Changes to a minibinder against a hydrolase

The target is a hydrolase, or one domain of it: MHVRKLTTRIAVSAAGAAVATVTAVSATSATAAPAPADSQSARTAATAPAQQQAERGSSTRDDVSTREDVDYETWKRDVSAVTDEARPYLEERISQGAGEKMAIVLDIDNTSLETHFHPIWELPTPPVQQTLDLARYADSRGVDVFFVTARPGIIHSLTKDNLEKAGFPIDGLYLRDLPDIFDEVSKYKTAKRAEIESKGYKIIANIGNTPTDMVGGHAEKTFKLPDYDGALS

The starting binder has 78 residues: QSPLSEEEEIRVLNEFFNILMNGGGIKKLKEDDEDFDESINDEEAVYIQLLRNYLRKRGASPEFIDEAVDVFKELAHR

Predicted starting complex, target first:
Amino acid sequence: MHVRKLTTRIAVSAAGAAVATVTAVSATSATAAPAPADSQSARTAATAPAQQQAERGSSTRDDVSTREDVDYETWKRDVSAVTDEARPYLEERISQGAGEKMAIVLDIDNTSLETHFHPIWELPTPPVQQTLDLARYADSRGVDVFFVTARPGIIHSLTKDNLEKAGFPIDGLYLRDLPDIFDEVSKYKTAKRAEIESKGYKIIANIGNTPTDMVGGHAEKTFKLPDYDGALS
Amino acid sequence: QSPLSEEEEIRVLNEFFNILMNGGGIKKLKEDDEDFDESINDEEAVYIQLLRNYLRKRGASPEFIDEAVDVFKELAHR
Repeated sequence: MHVRKLTTRIAVSAAGAAVATVTAVSATSATAAPAPADSQSARTAATAPAQQQAERGSSTRDDVSTREDVDYETWKRDVSAVTDEARPYLEERISQGAGEKMAIVLDIDNTSLETHFHPIWELPTPPVQQTLDLARYADSRGVDVFFVTARPGIIHSLTKDNLEKAGFPIDGLYLRDLPDIFDEVSKYKTAKRAEIESKGYKIIANIGNTPTDMVGGHAEKTFKLPDYDGALS
Repeated sequence: QSPLSEEEEIRVLNEFFNILMNGGGIKKLKEDDEDFDESINDEEAVYIQLLRNYLRKRGASPEFIDEAVDVFKELAHR
């Protein structure tokens, strides 16, 4: 094939992302034989054996790079500025909530998962660590964790699997099905928070990165993560 | 209307997926799609239609568009 199939390229990108997330050298022979590249002489395979590709780092992000106005380290610090305010609020609010059925509501893309910084096919998408820490804390205190996302419902299983692999507690996951996918995002998200409340929850915090997460009420407090005027979209 | 290079085709595909993931642009994507067939009510078919029209309008080859649809289906069924 003159050009490798996209499905093959996506498998290679996923392998590259997995290498990038490995923190310890795995001396297990788990990297035993990578499946042999087939006999296709597709030269566009920057799928060179993971052992060299990871060290070169040369083409994985450059080939699929986004228009990056946003510095990743700056973004992480700006996220921390918000989550550092959210944590003591949660501690205090939860301590005062004995007997209440409490929940937090989280957005997914660029709130719970670092979606802007990875093409969709680099799976699993890494978590936003600061948000993961908040969710784990809330869960440890008996607060339910809901995800309300503009993601289309057709990728429900992919989304749930990613959140689980990232380590999120999941007490509910709402993606946007037809016909909602063509409605205003803010209307959809407001309606789902109201639906969660109708189940008897107090939504003590709503955390998201876009203006559509910030409107419509149905939360005691809303925390806005950076979106740099839509640059993360 | 210059045809896209392979690198540009991949960038345009990633742009579509970002619109899909963030959700905020899907309404506009439909509104801007003059070829959108309102009679299609199957969710997967709706997204495939939007994907095909998005890539075609931006000069992606028919062969790339077919491959992109295969990718979308794999992601949706994962």

All structures and binding effects described here are predicted by computation, and none has been measured.

What does N14H do in the first helix of the binder, with the starting design as the template?

Prediction: The mutant is level with the template by the score. H14 lies against the target's P119 and W121 just as N14 does, so a small polar ring seems to serve as well as an amide. The template keeps N14.

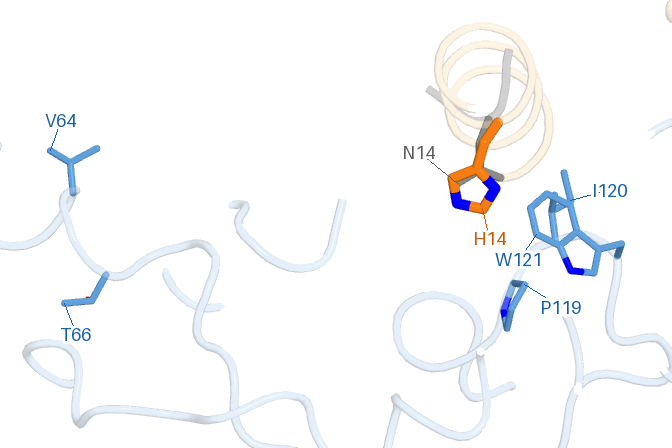
N14H beside target P119, I120 and W121, with the old side chain gray, the new one orange and the target's residues blue. Here and below, any dashes link polar atoms that lie close in one sampled model; the text goes by what most predictions agree on, which may be fewer bonds.

How does E43F fare in the third helix?

Prediction: It is far inferior by the score and is dropped. E43 rests against the target's I154 and L178, close to the like charge of D177. Phenylalanine removes that charge, yet the mutant cannot be placed reliably on the target. The site may need glutamate's polar tip or lack room for a ring.

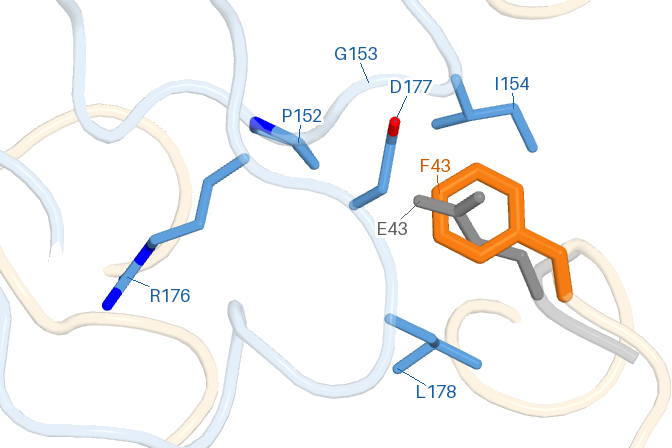
E43F laid onto the template's pose, near target I154, D177 and L178.

What follows from F72V in the fourth helix?

Prediction: The score is about unchanged, and F72 stays. The phenylalanine touches the target's I154, whereas the shorter valine makes no lasting contact. A few other contacts fade too, including that of binder I10 with target W121. The ring appears dispensable, perhaps because other binder residues also cover I154.

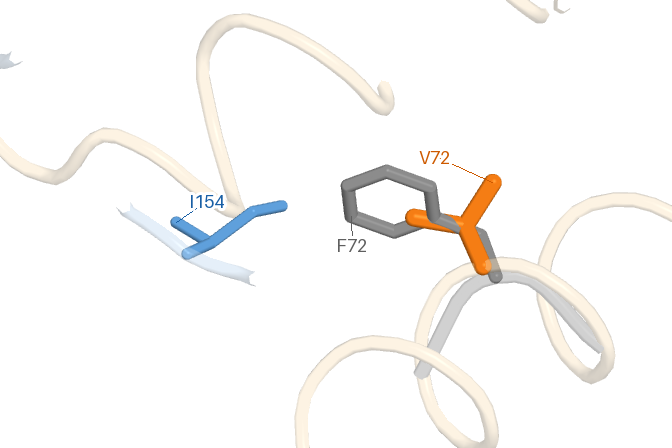
F72V next to target I154.

What about R78Q, at the binder's C-terminal end?

Prediction: This mutant is superior by the score and becomes the template. R78 leans on the target's L158, while Q78 only grazes L123, S157 and L158. Binder I10 also gains a contact with target L6. A neutral amide may suit these largely nonpolar surroundings better than a positive charge, though such light contacts do not establish the cause.

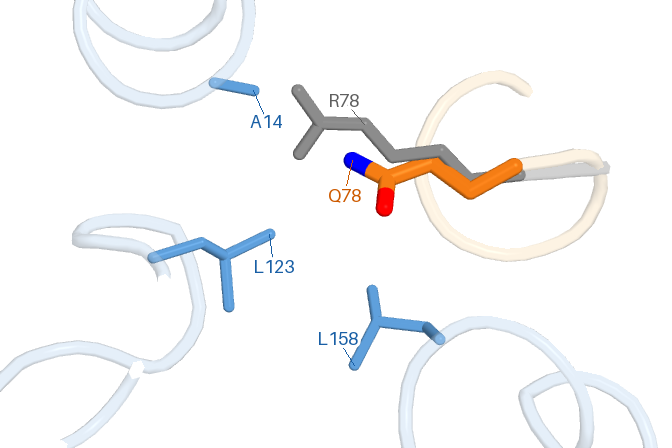
R78Q with target L123 and L158.

What happens when I10E and R11Y, in the first helix, are combined with F36M in a loop?

Prediction: By the score, the combination is far inferior, and it is discarded. Binder I10 sits against the target's L6 and W121. E10 keeps W121 and forms a salt bridge with target R9, but binder E6 loses its own bridge to R9, and binder L13 leaves W121. Position 11 has no lasting contact either way, and M36 gives up a faint touch on target F182. A charge in a hydrophobic patch is a plausible cost, but no change is isolated.

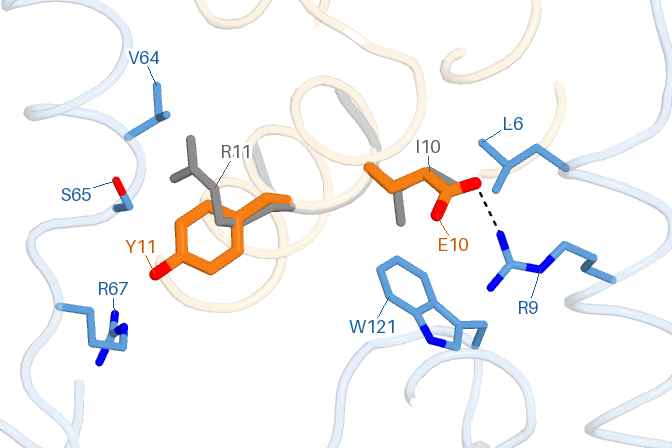
I10E and R11Y near target L6, R9 and W121, with the old binder laid onto the new pose.

And K30R in the second helix, with F64R and F72L in the fourth?

Prediction: The mutant is far inferior by the score, so the template stands. R30 meets the target's F182 as K30 does, but R64 loses target L6 and L72 loses target I154. The binder shifts, pulling its I10, L13 and N14 off target W121. Since F72V is tolerated, suspicion falls more on the charge replacing F64, although the blame cannot be assigned.

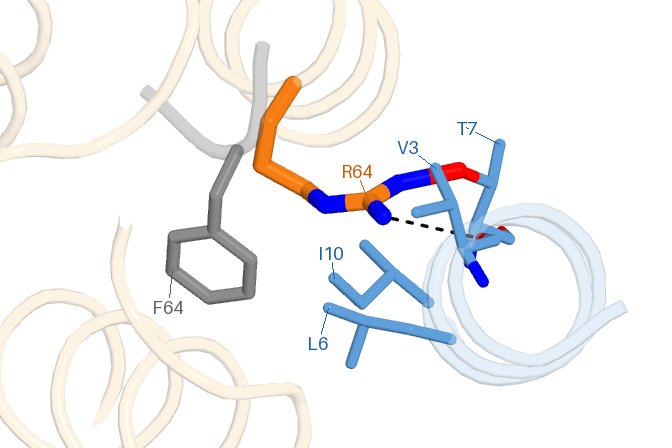
F64R with target V3, L6, T7 and I10.

Does M21L, in the first helix, make a difference?

Prediction: The score puts it about even with the template, which keeps M21. Methionine reaches the target's D109, R151 and I155, while leucine keeps R151 and trades the others for I120. Either hydrophobic side chain seems able to fill this space.

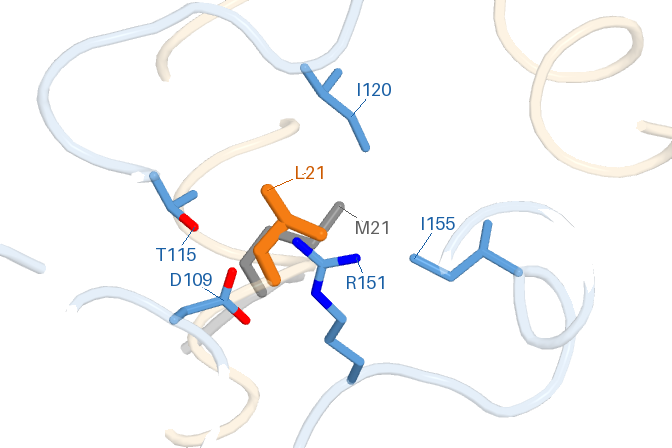
M21L among target D109, I120, R151 and I155.

What is the effect of N22R, one position along?

Prediction: It proves far inferior by the score and is not kept. N22 touches the target's S233, and R22 reaches further, hydrogen bonding to the backbones of T115 and S233. Elsewhere, binder L13, Y47 and V71 lose their contacts with target W121, I181 and L6, respectively. Accommodating the long arginine may cost more in hydrophobic packing than its new bonds return.

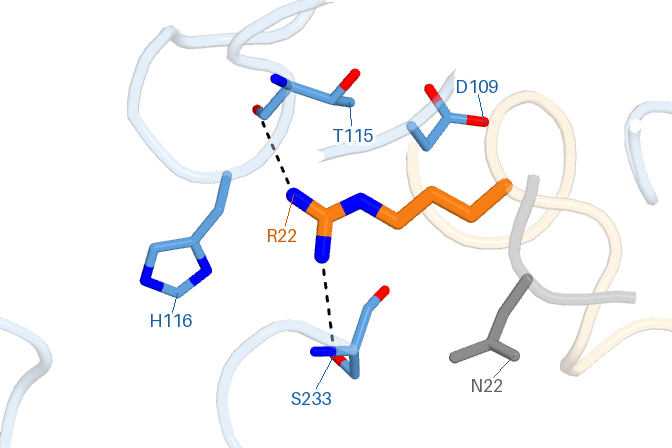
N22R near target T115 and S233.

How does D70E, in the fourth helix, compare with the template?

Prediction: The mutant is inferior by the score, and D70 remains. The change keeps the charge and adds one methylene, swapping a light touch on the target's T7 for one on V3. Binder I10 loses target L6 and binder V71 loses target T7, which hints at looser packing, but the contacts offer no firm explanation.

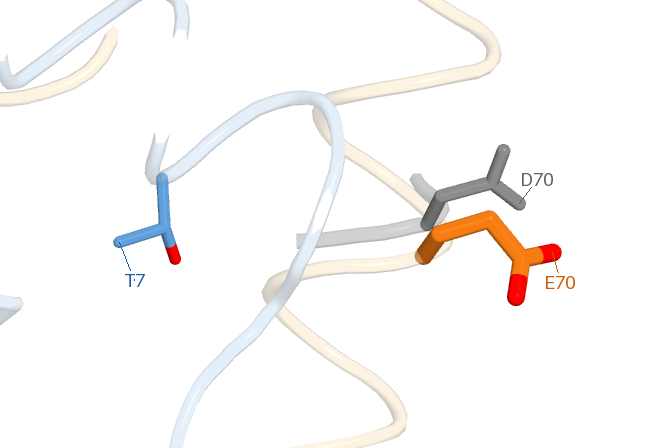
D70E beside target T7.

What comes of G23Y, in the loop after the first helix?

Prediction: The score rates it far inferior, and it is set aside. The backbone of G23 hydrogen bonds to the target's R176. Y23 lacks that bond and lies against target V185 and T212 instead. Glycine permits close approaches and backbone angles that larger residues resist, and this turn probably depends on that freedom.

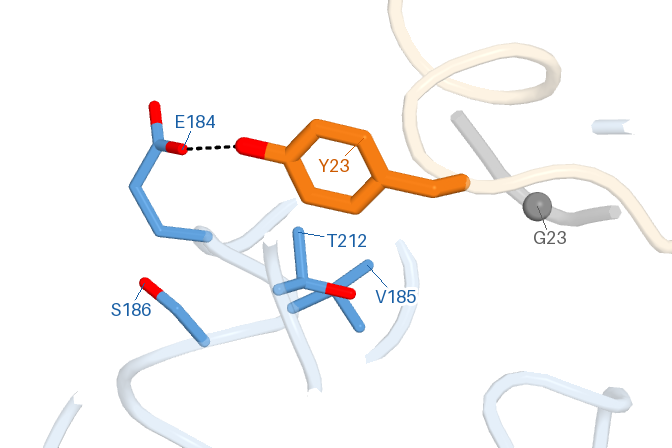
G23Y near target V185 and T212, with the old binder laid onto the new pose.

What if the fourth helix carries E67R?

Prediction: This mutant is far inferior by the score, leaving the template as it is. E67 lies along the target's K5 and L6 and hydrogen bonds to the backbone of L6. R67 holds no lasting contact, and the binder adopts a different pose. That stretch of the target includes R4, K5 and R9, so it may repel an added positive charge.

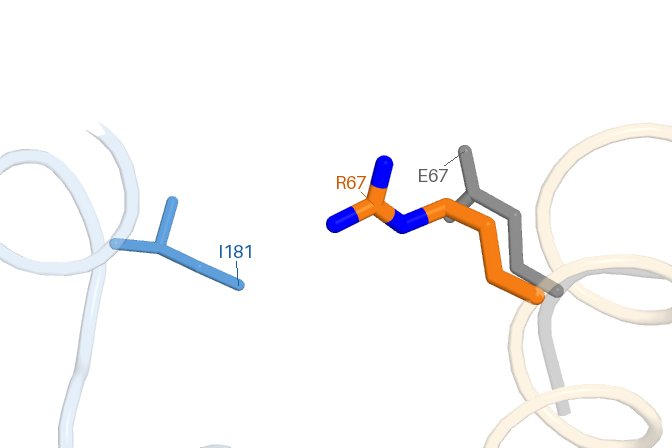
E67R with target I181, the old binder laid onto the new pose.

How do L20M and M21L in the first helix fare alongside E74D in the fourth?

Prediction: Together they are superior by the score, and all three enter the template. M20 touches the target's P152 as L20 does, and L21 again exchanges target D109 and I155 for I120 while keeping R151. Position 74 stays clear of the target. Binder E43 gains hydrogen bonds to the backbones of target I154 and L178, suggesting a subtly better fit. M21L alone makes little difference, so the gain presumably needs at least one of its companions.

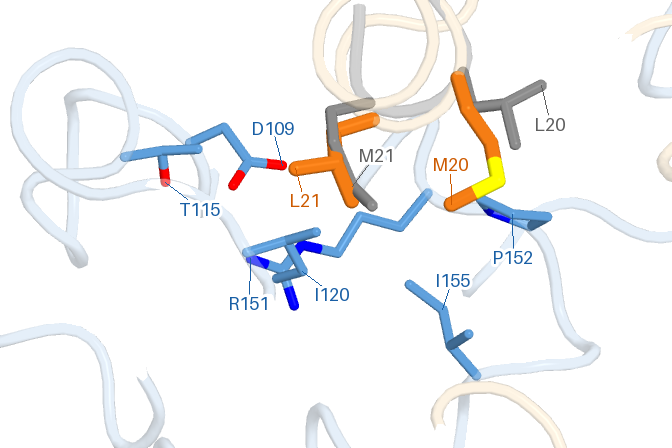
L20M and M21L with target I120, R151, P152 and I155.

What do Y47M in the third helix, G59N in a loop and E67L in the fourth helix do together?

Prediction: The mutant roughly ties with the template by the score and is not adopted. Y47 spans the target's P152, I154 and I181, while M47 retains only I154. Position 59 remains off the interface. L67 covers target K5, L6 and R9, where E67 touches only L6, though binder F64 loses L6. Gains and losses may cancel, and position 67 evidently need not be acidic in this combination.

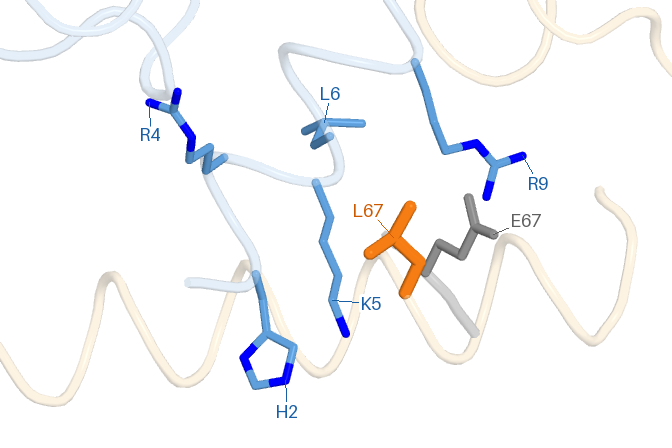
E67L with target K5, L6 and R9.

Where does I10V, in the first helix, leave the binder?

Prediction: It is equivalent by the score, and the template retains I10. Valine is one carbon smaller but still reaches the target's W121, so a modest branched hydrophobic side chain appears sufficient.

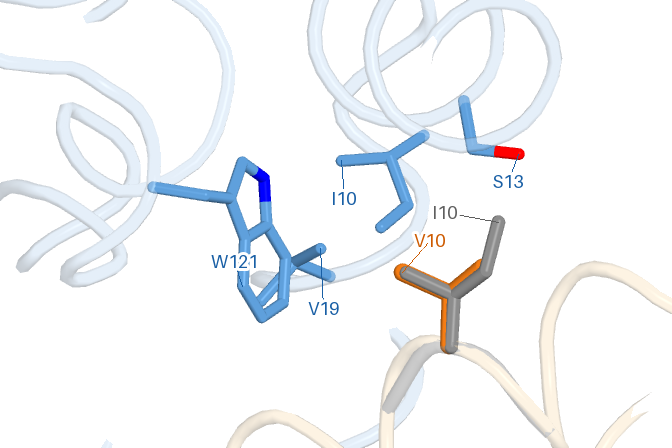
I10V beside target W121, with the old binder laid onto the new pose.

And V71I, in the fourth helix?

Prediction: The score barely moves, and V71 stays. Valine sits against the target's L6, whereas isoleucine only brushes target W121. Binder F36 picks up a contact with target F182. The extra carbon seems to rearrange contacts without any net benefit.

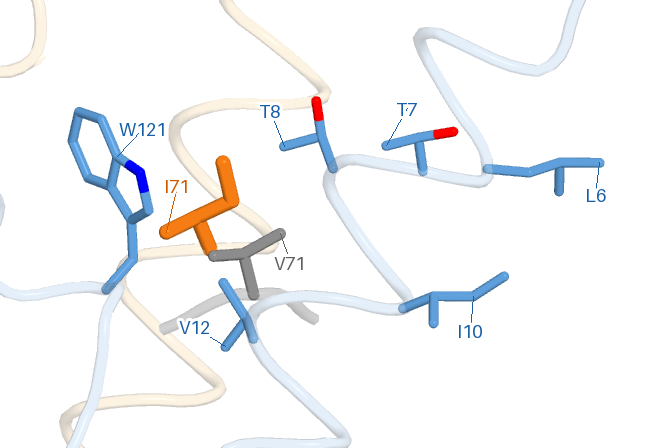
V71I near target L6 and W121.

What does F17Q do in the first helix?

Prediction: It is far inferior by the score and is rejected. F17 nestles against the target's I120 and W121, and with glutamine there the binder finds no dependable pose. A flexible polar amide probably cannot replace the broad nonpolar ring, which marks F17 as a likely anchor.

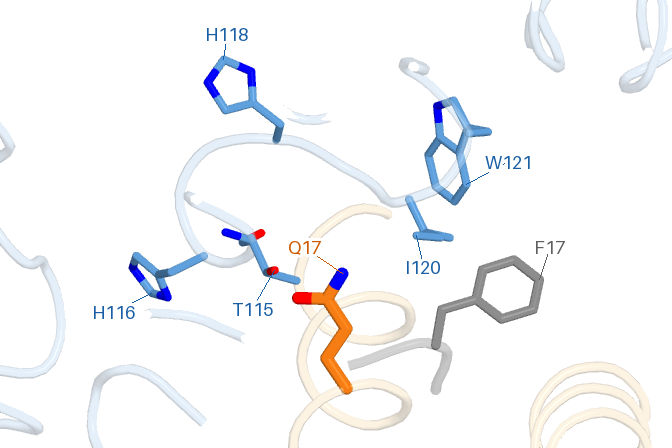
F17Q laid onto the template's pose, near target I120 and W121.

What happens with F17H and N22L in the first helix, plus L75F in the fourth?

Prediction: By the score this mutant is far inferior, and the template is unchanged. In the template, F17 meets the target's I120 and W121, N22 skims A150, V185, T210 and S233, and L75 touches I120 and L158. The mutant's placement is too uncertain to assign contacts. A more polar residue at 17 could be enough to explain this, as with F17Q, but the other changes may contribute.

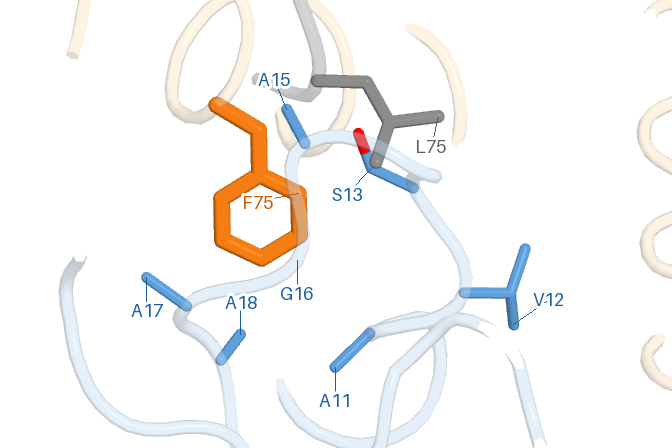
L75F with target residues A11 to A18.

The best design overall carries L20M, M21L, E74D and R78Q. It is far superior to the starting design by the score, and its interface is predicted with confidence: QSPLSEEEEIRVLNEFFNIMLNGGGIKKLKEDDEDFDESINDEEAVYIQLLRNYLRKRGASPEFIDEAVDVFKDLAHQ

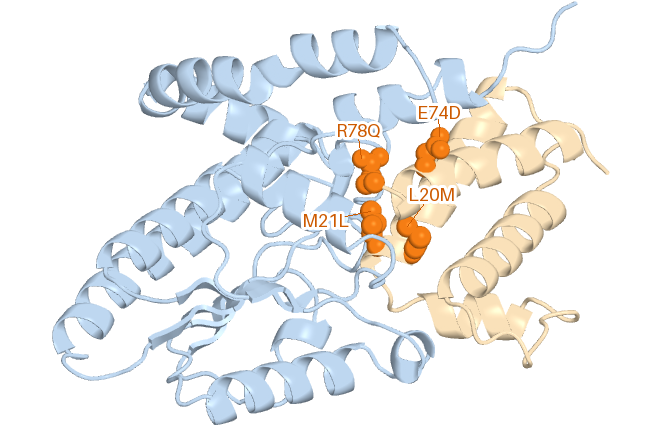
The final complex, with the target pale blue, the binder pale orange and the changed side chains as orange spheres.

What does this target want from a binder?

The predictions favor a broad, mostly hydrophobic face. Binder F17 lies on target I120 and W121, flanked on W121 by I10, L13 and N14. Position 10 also accepts valine, and 14 histidine. Hydrophobic residues at binder positions 20 and 21 meet target P152, I120 and R151. Binder I26, K30, V46 and Y47 together cover target I181 and F182, while F64, E67 and V71 gather around target L6, though several of these are never tested alone.

For polar contacts, the predictions favor glycine at binder position 23, whose backbone bonds to target R176, and glutamate at 43, which bonds to the backbones of target G153, I154 and L178. At the binder's end, neutral Q78 is preferred to arginine beside target L158.

They disfavor a polar replacement for binder F17, aromatic rings at 23 or 43, arginine at 22 or 67, and glutamate at 70. Charges at 10 and 64 are suspect only from combined changes. New contacts seem to be worth little when they disturb the existing hydrophobic fit.